# Tuning a minibinder against 7-carboxy-7-deazaguanine synthase

The target was 7-carboxy-7-deazaguanine synthase from Hyperthermus butylicus, and the sequence used may be one domain of it. The site was a patchwork of loops, with contributions from helices and a strand, where leucines lay among polar and charged residues.

Target sequence: MSRSARRKTSALNTVLRVVEVFASIQGEGPFTGTYSVFVRLAGCNLRCPFCDTRYAWSLEAGKPLGVEELVEEIARYEPSLVVITGGEPLLQRHPLNSLVEGLESLGLRVQLETNGILPAPARDEQLWRVYHVVSPKDVPVRVPGAKLHPSWVDYARATGRAWFKFLVANEQHVREVAEYVAKLGIPRSRVYIMPLTPEKLDMKELLELHSRIASLAVKWRLNFSPRLHLLVQLP

Starting binder, 85 residues: MRRRYDFRNDDDIRDMFVEEFGEELRTLFLVMVFDGSEDSPGDLLSEFDSFDDLLDAMLDFSEDNDDMFDPDEIRDAIREYRRRR

Folding the sequences together gives this model.
């Protein structure tokens, strides 16, 4: 019996494993500064050594939550943006499409954060209509198994709803990013470089790192992403 | 997989899984775990008597979920695993 038949009839597509829901400011990428509700989904297919959300890596980090209940909780915050993150949210792709449907029915704007290993949305998915910030982990940081699925470049070109964000520590990393995006045909206007922050920086060090990476963004004609929530000490 | 495991640590299961199946099959397995909604990685693994049985189920899943996986790529990855054994 096909799993597609089970999927089509399943209340299973209405439950997500959720680590946390909270309001804050989107601190990264093209929507930096937006009042947002963050929905952190459990589970990740990577174990990046620099991950600042390691508590979301395992399935057990999340609690099962009904999609309808989650939509209601999010709506009470009156967000300008709903940020779906994790872990890797696309591990829960089917109930995630249900969540997006519920949020869009209320007119809420949605952004997904993904490592891009699973493919971009198909045209008939609810995820097709949301914004995506794709953070490849194969370049420059070289996390094993972190190959960007090529469909993300096609999706970005077809829809204009995807951006690519890269963690960088130095100019060699920026050079690698520039070569990588040129090879893939990703225009610079869709590319962000962001500081790779060590775990224990004081505010002066954090600002100095931001300044160095921002200067490199200008030099290499790439967009700069801060980690604004760290600078203003928000979650 | 010669033995069924009821692993108590998802990180250990994931790391063992990378060693047995390689990178391309790891993500598929995790998606299967979430598709079952109530299963842990260890619980899903325990449903199978061997890696061959698990790999057959994974190929079937990829065919049912071709919006996320290319079944030809999964078949090739399975062929590579079997060649190593």
């Amino acid at each position: 019996m096909s799993r597609s038949a089970r999927r089509k009839t399943s209340a299973l597509n209405t439950v997500l494993r959720v680590v946390e829901v909270f309001a804050s400011i989107q601190g990264e990428g093209p929507f930096t500064g937006t009042y947002s509700v963050f929905v952190r989904l459990a589970g990740c297919n990577l174990r990046c050594p620099f991950c600042d959300t390691r508590y979301a890596w395992s399935l057990e980090a999340g609690k099962p939550l009904g999609v309808e209940e989650l939509v209601e909780e999010i709506a009470r915050y009156e967000p300008s943006l709903v940020v779906i993150t994790g872990g890797e949210p696309l591990l829960q792709r089917h109930p995630l499409n249900s969540l997006v449907e519920g949020l869009e029915s209320l007119g809420l704007r949605v952004q997904l954060e993904t490592n891009g290993i699973l493919p971009a949305p198909a045209r008939d998915e609810q995820l097709w209509r949301v914004y995506h910030v794709v953070s490849p982990k194969d370049v420059p940081v070289r996390v094993p198994g972190a190959k960007l699925h090529p469909s993300w470049v096609d999706y970005a070109r077809a829809t204009g709803r995807a951006w690519f964000k890269f963690l960088v520590a130095n100019e060699q990393h920026v050079r690698e990013v520039a070569e990588y995006v040129a090879k893939l045909g990703i225009p610079r206007s869709r590319v962000y470089i962001m500081p790779l922050t060590p775990e224990k920086l004081d505010m002066k060090e954090l600002l100095e790192l931001h300044s160095r990476i921002a200067s490199l963004a200008v030099k290499w004609r790439l967009n700069f992403s801060p980690r604004l929530h760290l600078l203003v000490q928000l979650p | 997989m010669r033995r069924r495991y009821d692993f108590r640590n998802d990180d250990d299961i994931r790391d063992m899984f990378v060693e047995e199946f390689g990178e391309e099959l790891r993500t598929l397995f995790l998606v299967m775990v979430f598709d079952g909604s109530e299963d842990s990685p260890g619980d899903l693994l325990s449903e199978f008597d061997s890696f061959d049985d698990l790999l057959d189920a994974m190929l079937d899943f990829s065919e049912d979920n071709d919006d996320m996986f290319d079944p030809d790529e999964i078949r090739d990855a399975i062929r590579e695993y079997r060649r190593r054994r």

The binder's second helix supplied most of the starting contacts, joined by helix 1 and the loop after helix 4. Every structure and every effect on binding here was judged from a computer prediction of the complex, and none was measured. Each design was built on the best one so far, called the baseline, and compared with it.

## Helix 2 and its flanks

Design 1 combined R26F, S37P and M68F. The binder's Arg26, in helix 2, had hydrogen-bonded to the backbone of target Asn45. In the binder's loops, Ser37 had grazed target Leu12, and Met68 had rested against target Arg93 and His94. Under this variant, interaction with the target was predicted to be strongly disfavoured. The binder could not be placed reliably, so there were no trustworthy contacts to implicate any one mutation.

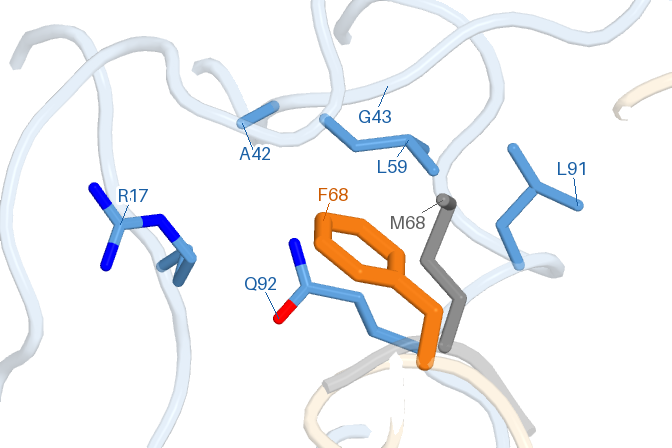
M68F with target Arg17, Leu59, Leu91 and Gln92, the old binder laid onto the new pose, with the old side chain gray, the new one orange and target residues blue. Here and below, any dashes link polar atoms that lie close in one sampled model; the text follows the consensus of the predictions, so the two can differ.

Design 2 paired F34V in helix 2 with D64K in helix 4. The binder's Phe34 had nestled among target Arg17, Gly43, Leu59, Leu91 and Gln92, while its Asp64 had made a backbone hydrogen bond to target Ser4. Introduced into the binder, these mutations gave a predicted affinity that was roughly conserved, and the baseline stayed. The valine reached only target Leu59 and Gln92, and the lysine found no steady partner. New hydrogen bonds from binder Asp10 and Val33 may have compensated.

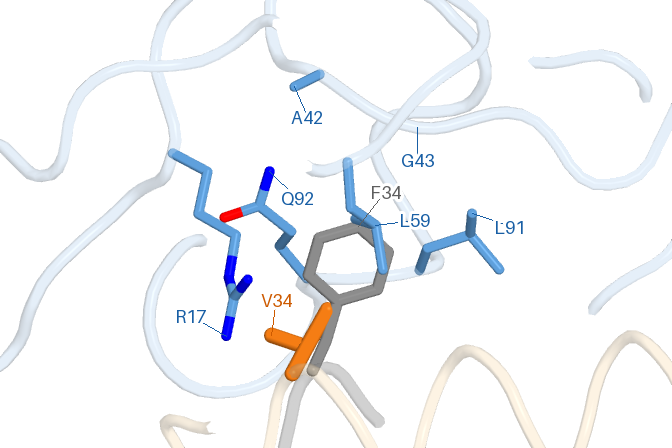
F34V beside target Arg17, Gly43, Leu59, Leu91 and Gln92.

Design 3 carried D10S and N65Q. The binder's Asp10, in helix 1, had sat near the similarly charged target Glu60, and its loop residue Asn65 had brushed target His94. Once these were introduced, the design was modelled as neither a tighter nor a weaker binder, and it was not kept. The pose shifted, the serine hydrogen-bonded to target Glu60, and the glutamine stayed peripheral. Binder Asp11 now approached that glutamate, so the repulsion may simply have moved.

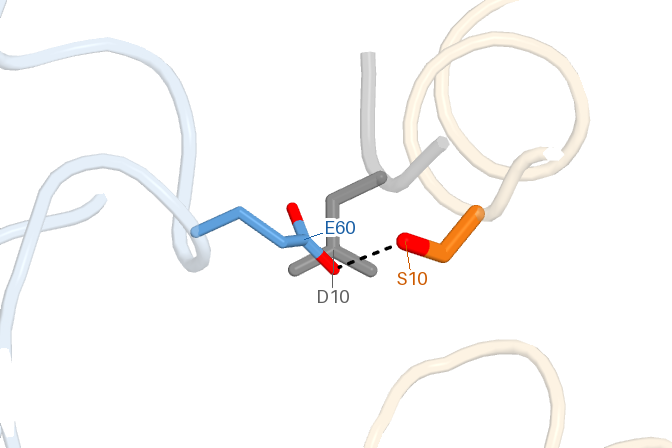
D10S beside target Glu60, with the old binder laid onto the new pose.

Design 4 changed two helix 2 acids to amides, E23Q and D35Q. The binder's Glu23 had leaned on target Gly145, and its Asp35 had skimmed target Arg3, Leu12 and His94. The computed outcome for binding was essentially no change, so the baseline stood. In a shifted pose, binder Gln23 added target Ile117, and binder Gln35 hydrogen-bonded to target Thr9 and His94. Surface hydrogen bonds often just replace bonds to water, which could explain the flat result.

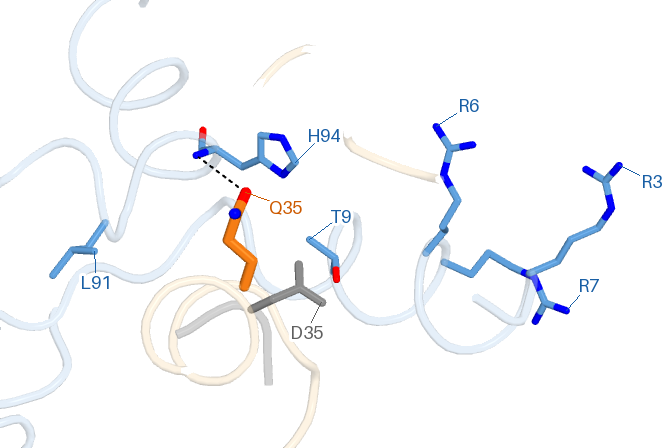
D35Q with target Arg3, Arg7, Thr9 and His94.

Design 5 introduced D11Y and T27L. The binder's Asp11, in helix 1, had formed a salt bridge with target Arg47. Its Thr27, in helix 2, had hydrogen-bonded to target Asn45 and touched target Leu118. Swapping in the pair was predicted to leave a weaker binder. The pose moved, with the tyrosine against target Arg47 and Trp57 and the leucine against target Asn45 and Leu118. Packing was perhaps a poor substitute for the polar contacts, although binder Asp10 took over the salt bridge.

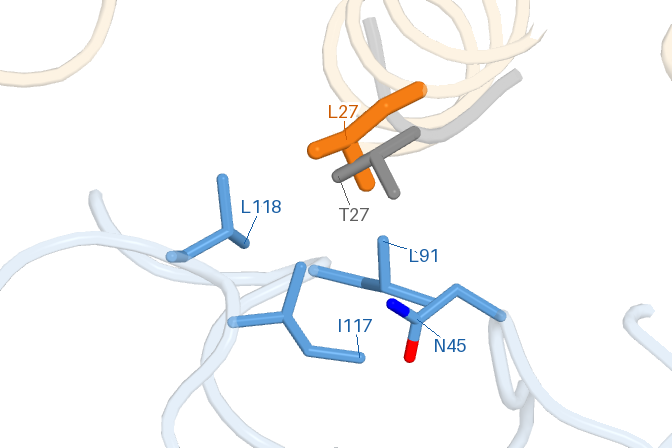
T27L among target Asn45, Leu91, Ile117 and Leu118.

## Along helix 2 and into the following loop

Design 6 made a single mutation, G36R, at the end of helix 2, where the glycine had no lasting contact with the target. When binding was examined, the result was a predicted gain over the baseline, and G36R was carried forward. The arginine had no lasting contact either, so the interface did not explain it. Arginine favours helices more than glycine does and may have steadied the binder itself.

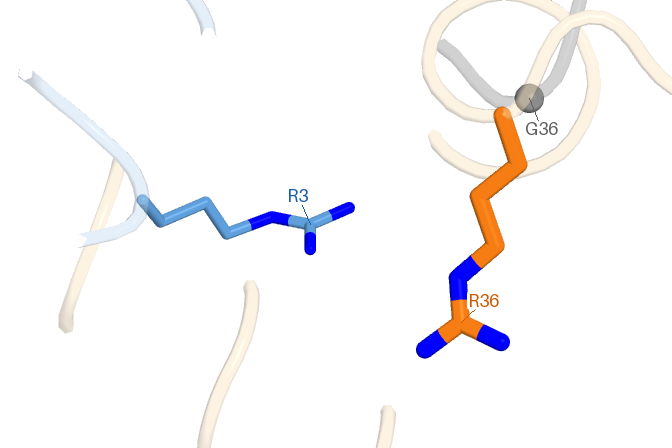
G36R shown with target Arg3.

Design 7 put E23K and T27Y into helix 2. In the new baseline, binder Glu23 lay against target Pro144 and Gly145, while binder Thr27 hydrogen-bonded to target Asn45 and packed against it and target Leu118. Under this variant, the modelled interaction was heavily disfavoured, and no dependable pose emerged. The ring may have been too bulky for the threonine's space, though the charge reversal could also have been responsible.

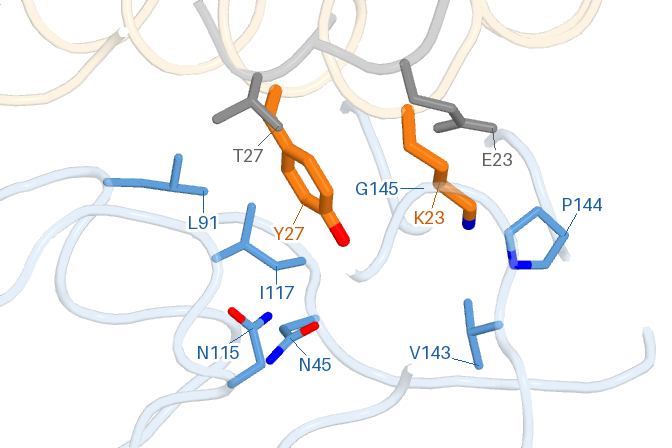
T27Y and E23K with target Asn45, Leu91, Ile117, Pro144 and Gly145.

Design 8 tested D35W alone, replacing a helix 2 aspartate that had only brushed target Arg7 and His94. The mutation gave a computed affinity that was compromised. The tryptophan lay against target Arg7, Leu12 and His94, and the binder's following loop picked up target Arg17, but binder Val33 left target Leu59. Fitting a large nonpolar group at this edge may have disturbed how the helix sat.

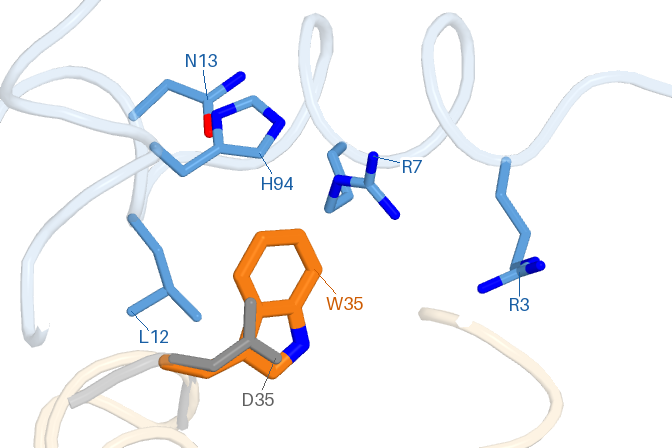
D35W near target Arg7, Leu12, Asn13 and His94.

Design 9 combined T27Q, R36K and D67Y. The binder's Thr27 had engaged target Asn45 and Leu118, its Arg36 had no regular partner, and its loop residue Asp67 had been near another acid, target Glu125. With all three introduced, the design became a far weaker binder in the prediction and had no credible pose. Every larger replacement for binder Thr27 had now accompanied a loss, suggesting limited room, though none was tested alone.

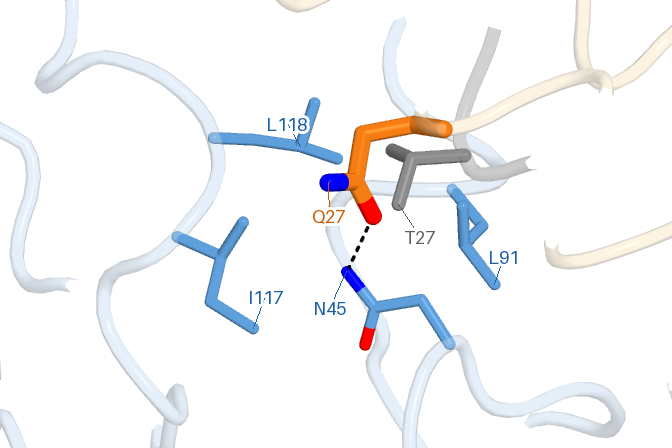
T27Q with target Asn45, Leu91, Ile117 and Leu118.

Design 10 brought E23M together with the loop mutations S37Q and E38A. The binder's Glu23 had touched target Pro144 and Gly145, its Ser37 had no steady contact, and its Glu38 had grazed target Arg17 and Leu59. The predicted outcome for binding was an improvement, and all three entered the baseline. The methionine spread across target Asn45, Leu46, Ile117 and Gly145, the alanine made a backbone hydrogen bond to target Arg17, and the glutamine stayed free. Nonpolar packing or the removal of two acids could have helped, but their shares could not be separated.

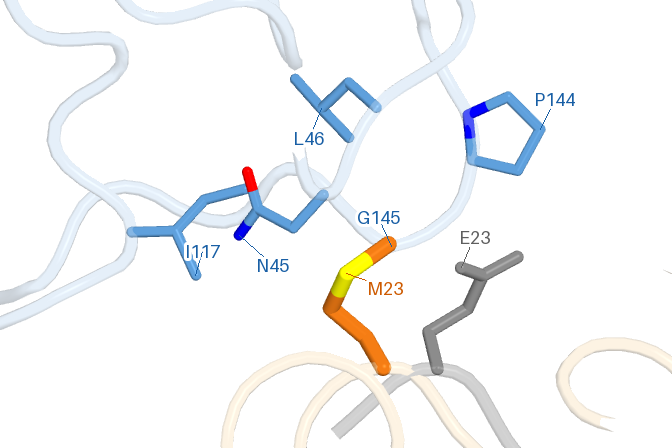
E23M among target Asn45, Leu46, Ile117, Pro144 and Gly145.

Design 11 made only D35I, where the binder's aspartate now lightly touched target Arg7 and Asn13. Swapping it in was expected to leave a much weaker binder. The isoleucine packed against target Leu12 and His94, and binder Asp64 and Asn65 gained hydrogen bonds to target Lys8, so the contacts did not account for the loss. With glutamine tolerated in a pair and tryptophan unfavourable alone, this position seemed to prefer a polar side chain.

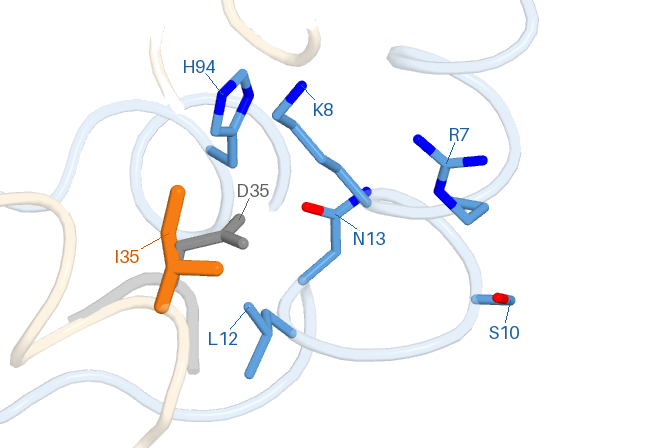
D35I near target Arg7, Lys8, Leu12, Asn13 and His94.

## Around the target's Asn45 and Leu118 loops

Design 12 paired R26Y with L44F. The binder's Arg26 had hydrogen-bonded to the backbone of target Asn45, while its Leu44, in helix 3, had no stable target contact. For binding, the computed result was a gain over the baseline, and both mutations were kept. The tyrosine packed against target Asn45, binder Arg14 took over the backbone bond, and binder Asp11 regained its salt bridge with target Arg47. Removing a positive charge near that arginine may have helped, although the phenylalanine, still off the interface, could have acted through the fold.

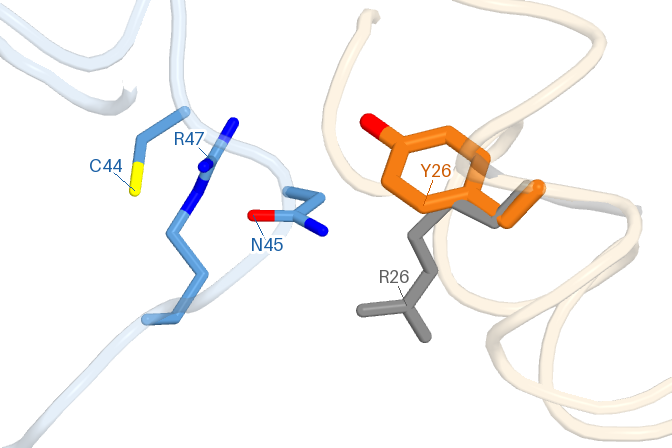
R26Y beside target Cys44, Asn45 and Arg47.

Design 13 carried R14L, A38D and M68F. Besides bonding to target Asn45, the binder's Arg14 in helix 1 had lain against target Arg47 despite their shared charge. Binder Ala38 had made its backbone bond to target Arg17, and binder Met68 had touched target Arg93. Under this variant, interaction was predicted to be strongly disfavoured. The leucine still met target Arg47 and the phenylalanine added target His94, but both hydrogen bonds vanished and binder Met23 left target Asn45 and Leu46. A looser hold on that loop was one plausible cause.

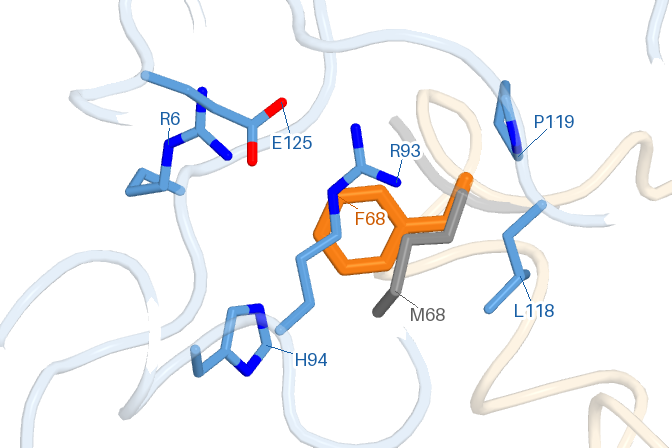
M68F with target Arg93, His94, Leu118, Pro119 and Glu125.

Design 14 replaced two aromatic residues through Y26Q and F69V. The binder's Tyr26 had rested on target Asn45, and its loop residue Phe69 on target Leu118. Together the mutations gave a predicted affinity that was reduced. The glutamine only skimmed target Asn45, and the valine scarcely reached target Leu118 and Pro119. The smaller side chains probably covered too little surface, though either could have driven the decline.

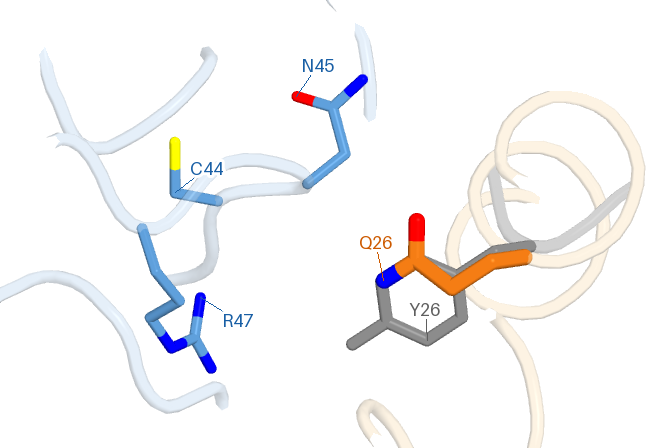
Y26Q beside target Cys44, Asn45 and Arg47.

Design 15 combined L30M in helix 2 with P41D in helix 3. The binder's Leu30 had packed against target Asn45 and Leu91, and its Pro41 had brushed target Glu60. Once these were introduced, the design was modelled as a weaker binder. The methionine also reached target Gly43, Cys44 and Leu59, while the aspartate had no steady partner. Binder Met23 lost target Leu46 and binder Ala38 lost its hydrogen bond. The longer side chain may have displaced its neighbours, or the added acid may have been unwelcome near target Glu60.

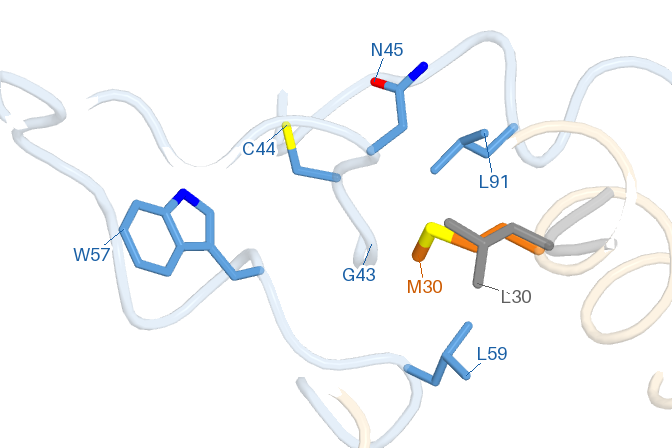
L30M among target Gly43, Cys44, Asn45, Leu59 and Leu91.

Design 16 made the mutations M23Y and Q37E. The binder's Met23 had spanned target Asn45, Leu46, Ile117 and Gly145, and its Gln37 had by now settled against target Leu12. The computed outcome for binding was no real change, and the baseline was retained. The tyrosine lay on target Pro144 and Gly145, the glutamate made no lasting contact, and binder Arg14 and Ala38 lost their hydrogen bonds. Gains elsewhere, including a bond from binder Asp10 to target Ser58, may have balanced this.

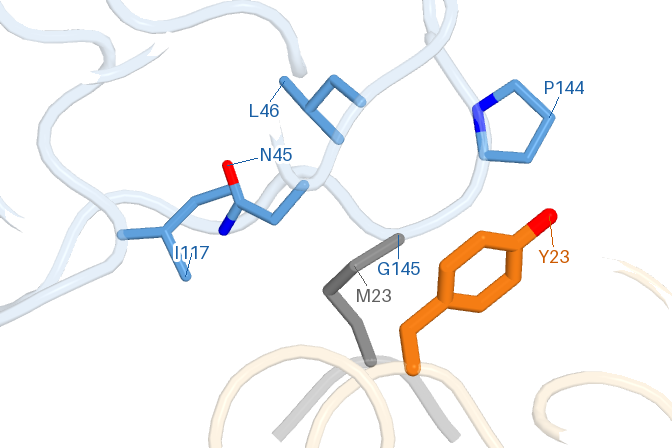
M23Y with target Asn45, Leu46, Ile117, Pro144 and Gly145.

Design 17 introduced Y26F, M58F and M68F. The binder's Tyr26 had touched target Asn45, its Met68 had touched target Arg93, and its Met58, in helix 4, had no regular target contact. The predicted result for binding was a loss relative to the baseline. Binder Phe26 kept the tyrosine's packing, Phe58 stayed off the interface and Phe68 added target His94, while binder Ala38 lost its hydrogen bond. The contacts offered no clear explanation. M68F had appeared only in losing designs, but always alongside other mutations.

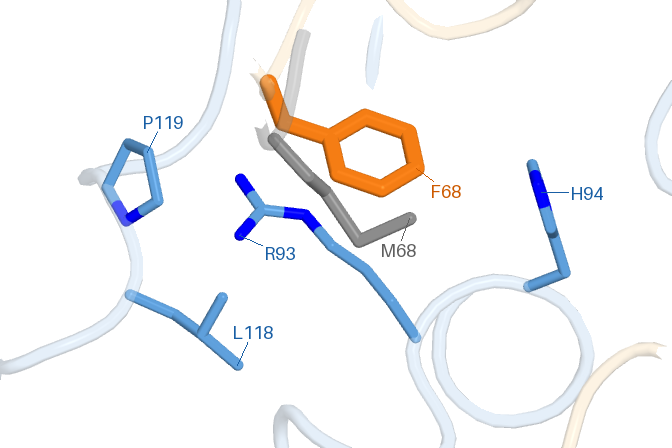
M68F near target Arg93, His94, Leu118 and Pro119.

## The whole interface

The best overall was design 12, carrying E23M, R26Y, G36R, S37Q, E38A and L44F. It was predicted to bind far better than the starting binder.

Final sequence: MRRRYDFRNDDDIRDMFVEEFGMELYTLFLVMVFDRQADSPGDFLSEFDSFDDLLDAMLDFSEDNDDMFDPDEIRDAIREYRRRR

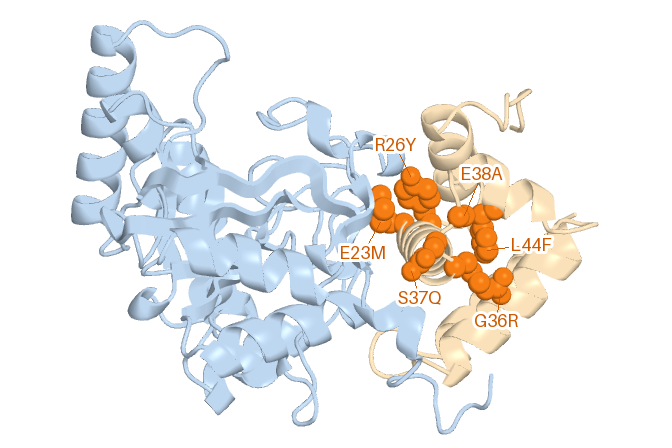
The final complex, with the target pale blue, the binder pale orange and side chains that differ from the start as orange spheres.

The predictions favoured a largely nonpolar face on binder helix 2. Its Met23, Tyr26 and Leu30 gathered around target Asn45, with a small hydrogen-bonding residue, Thr27, among them. Binder Val31 and Phe34 covered target Leu91. There was some latitude, since valine at 34 and tyrosine at 23 were each tolerated as part of a pair.

Around that core, the favoured binder offered Asp11 to target Arg47, Arg14 to the backbone of target Asn45, Met68 to target Arg93 and an aromatic Phe69 to target Leu118. It also had arginine in place of glycine at 36, the only improvement traced to a single mutation, and a small Ala38 beside target Arg17.

The clearest thing to avoid was a bulky hydrophobic residue at binder position 35. With less certainty, because the mutations came in groups, the predictions also argued against enlarging binder Thr27, putting phenylalanine at 26 or 68, and shrinking the rings at 26 and 69. Extra contacts alone were a poor guide, and the predictions favoured a compact hold around target Asn45 with a polar edge at binder position 35.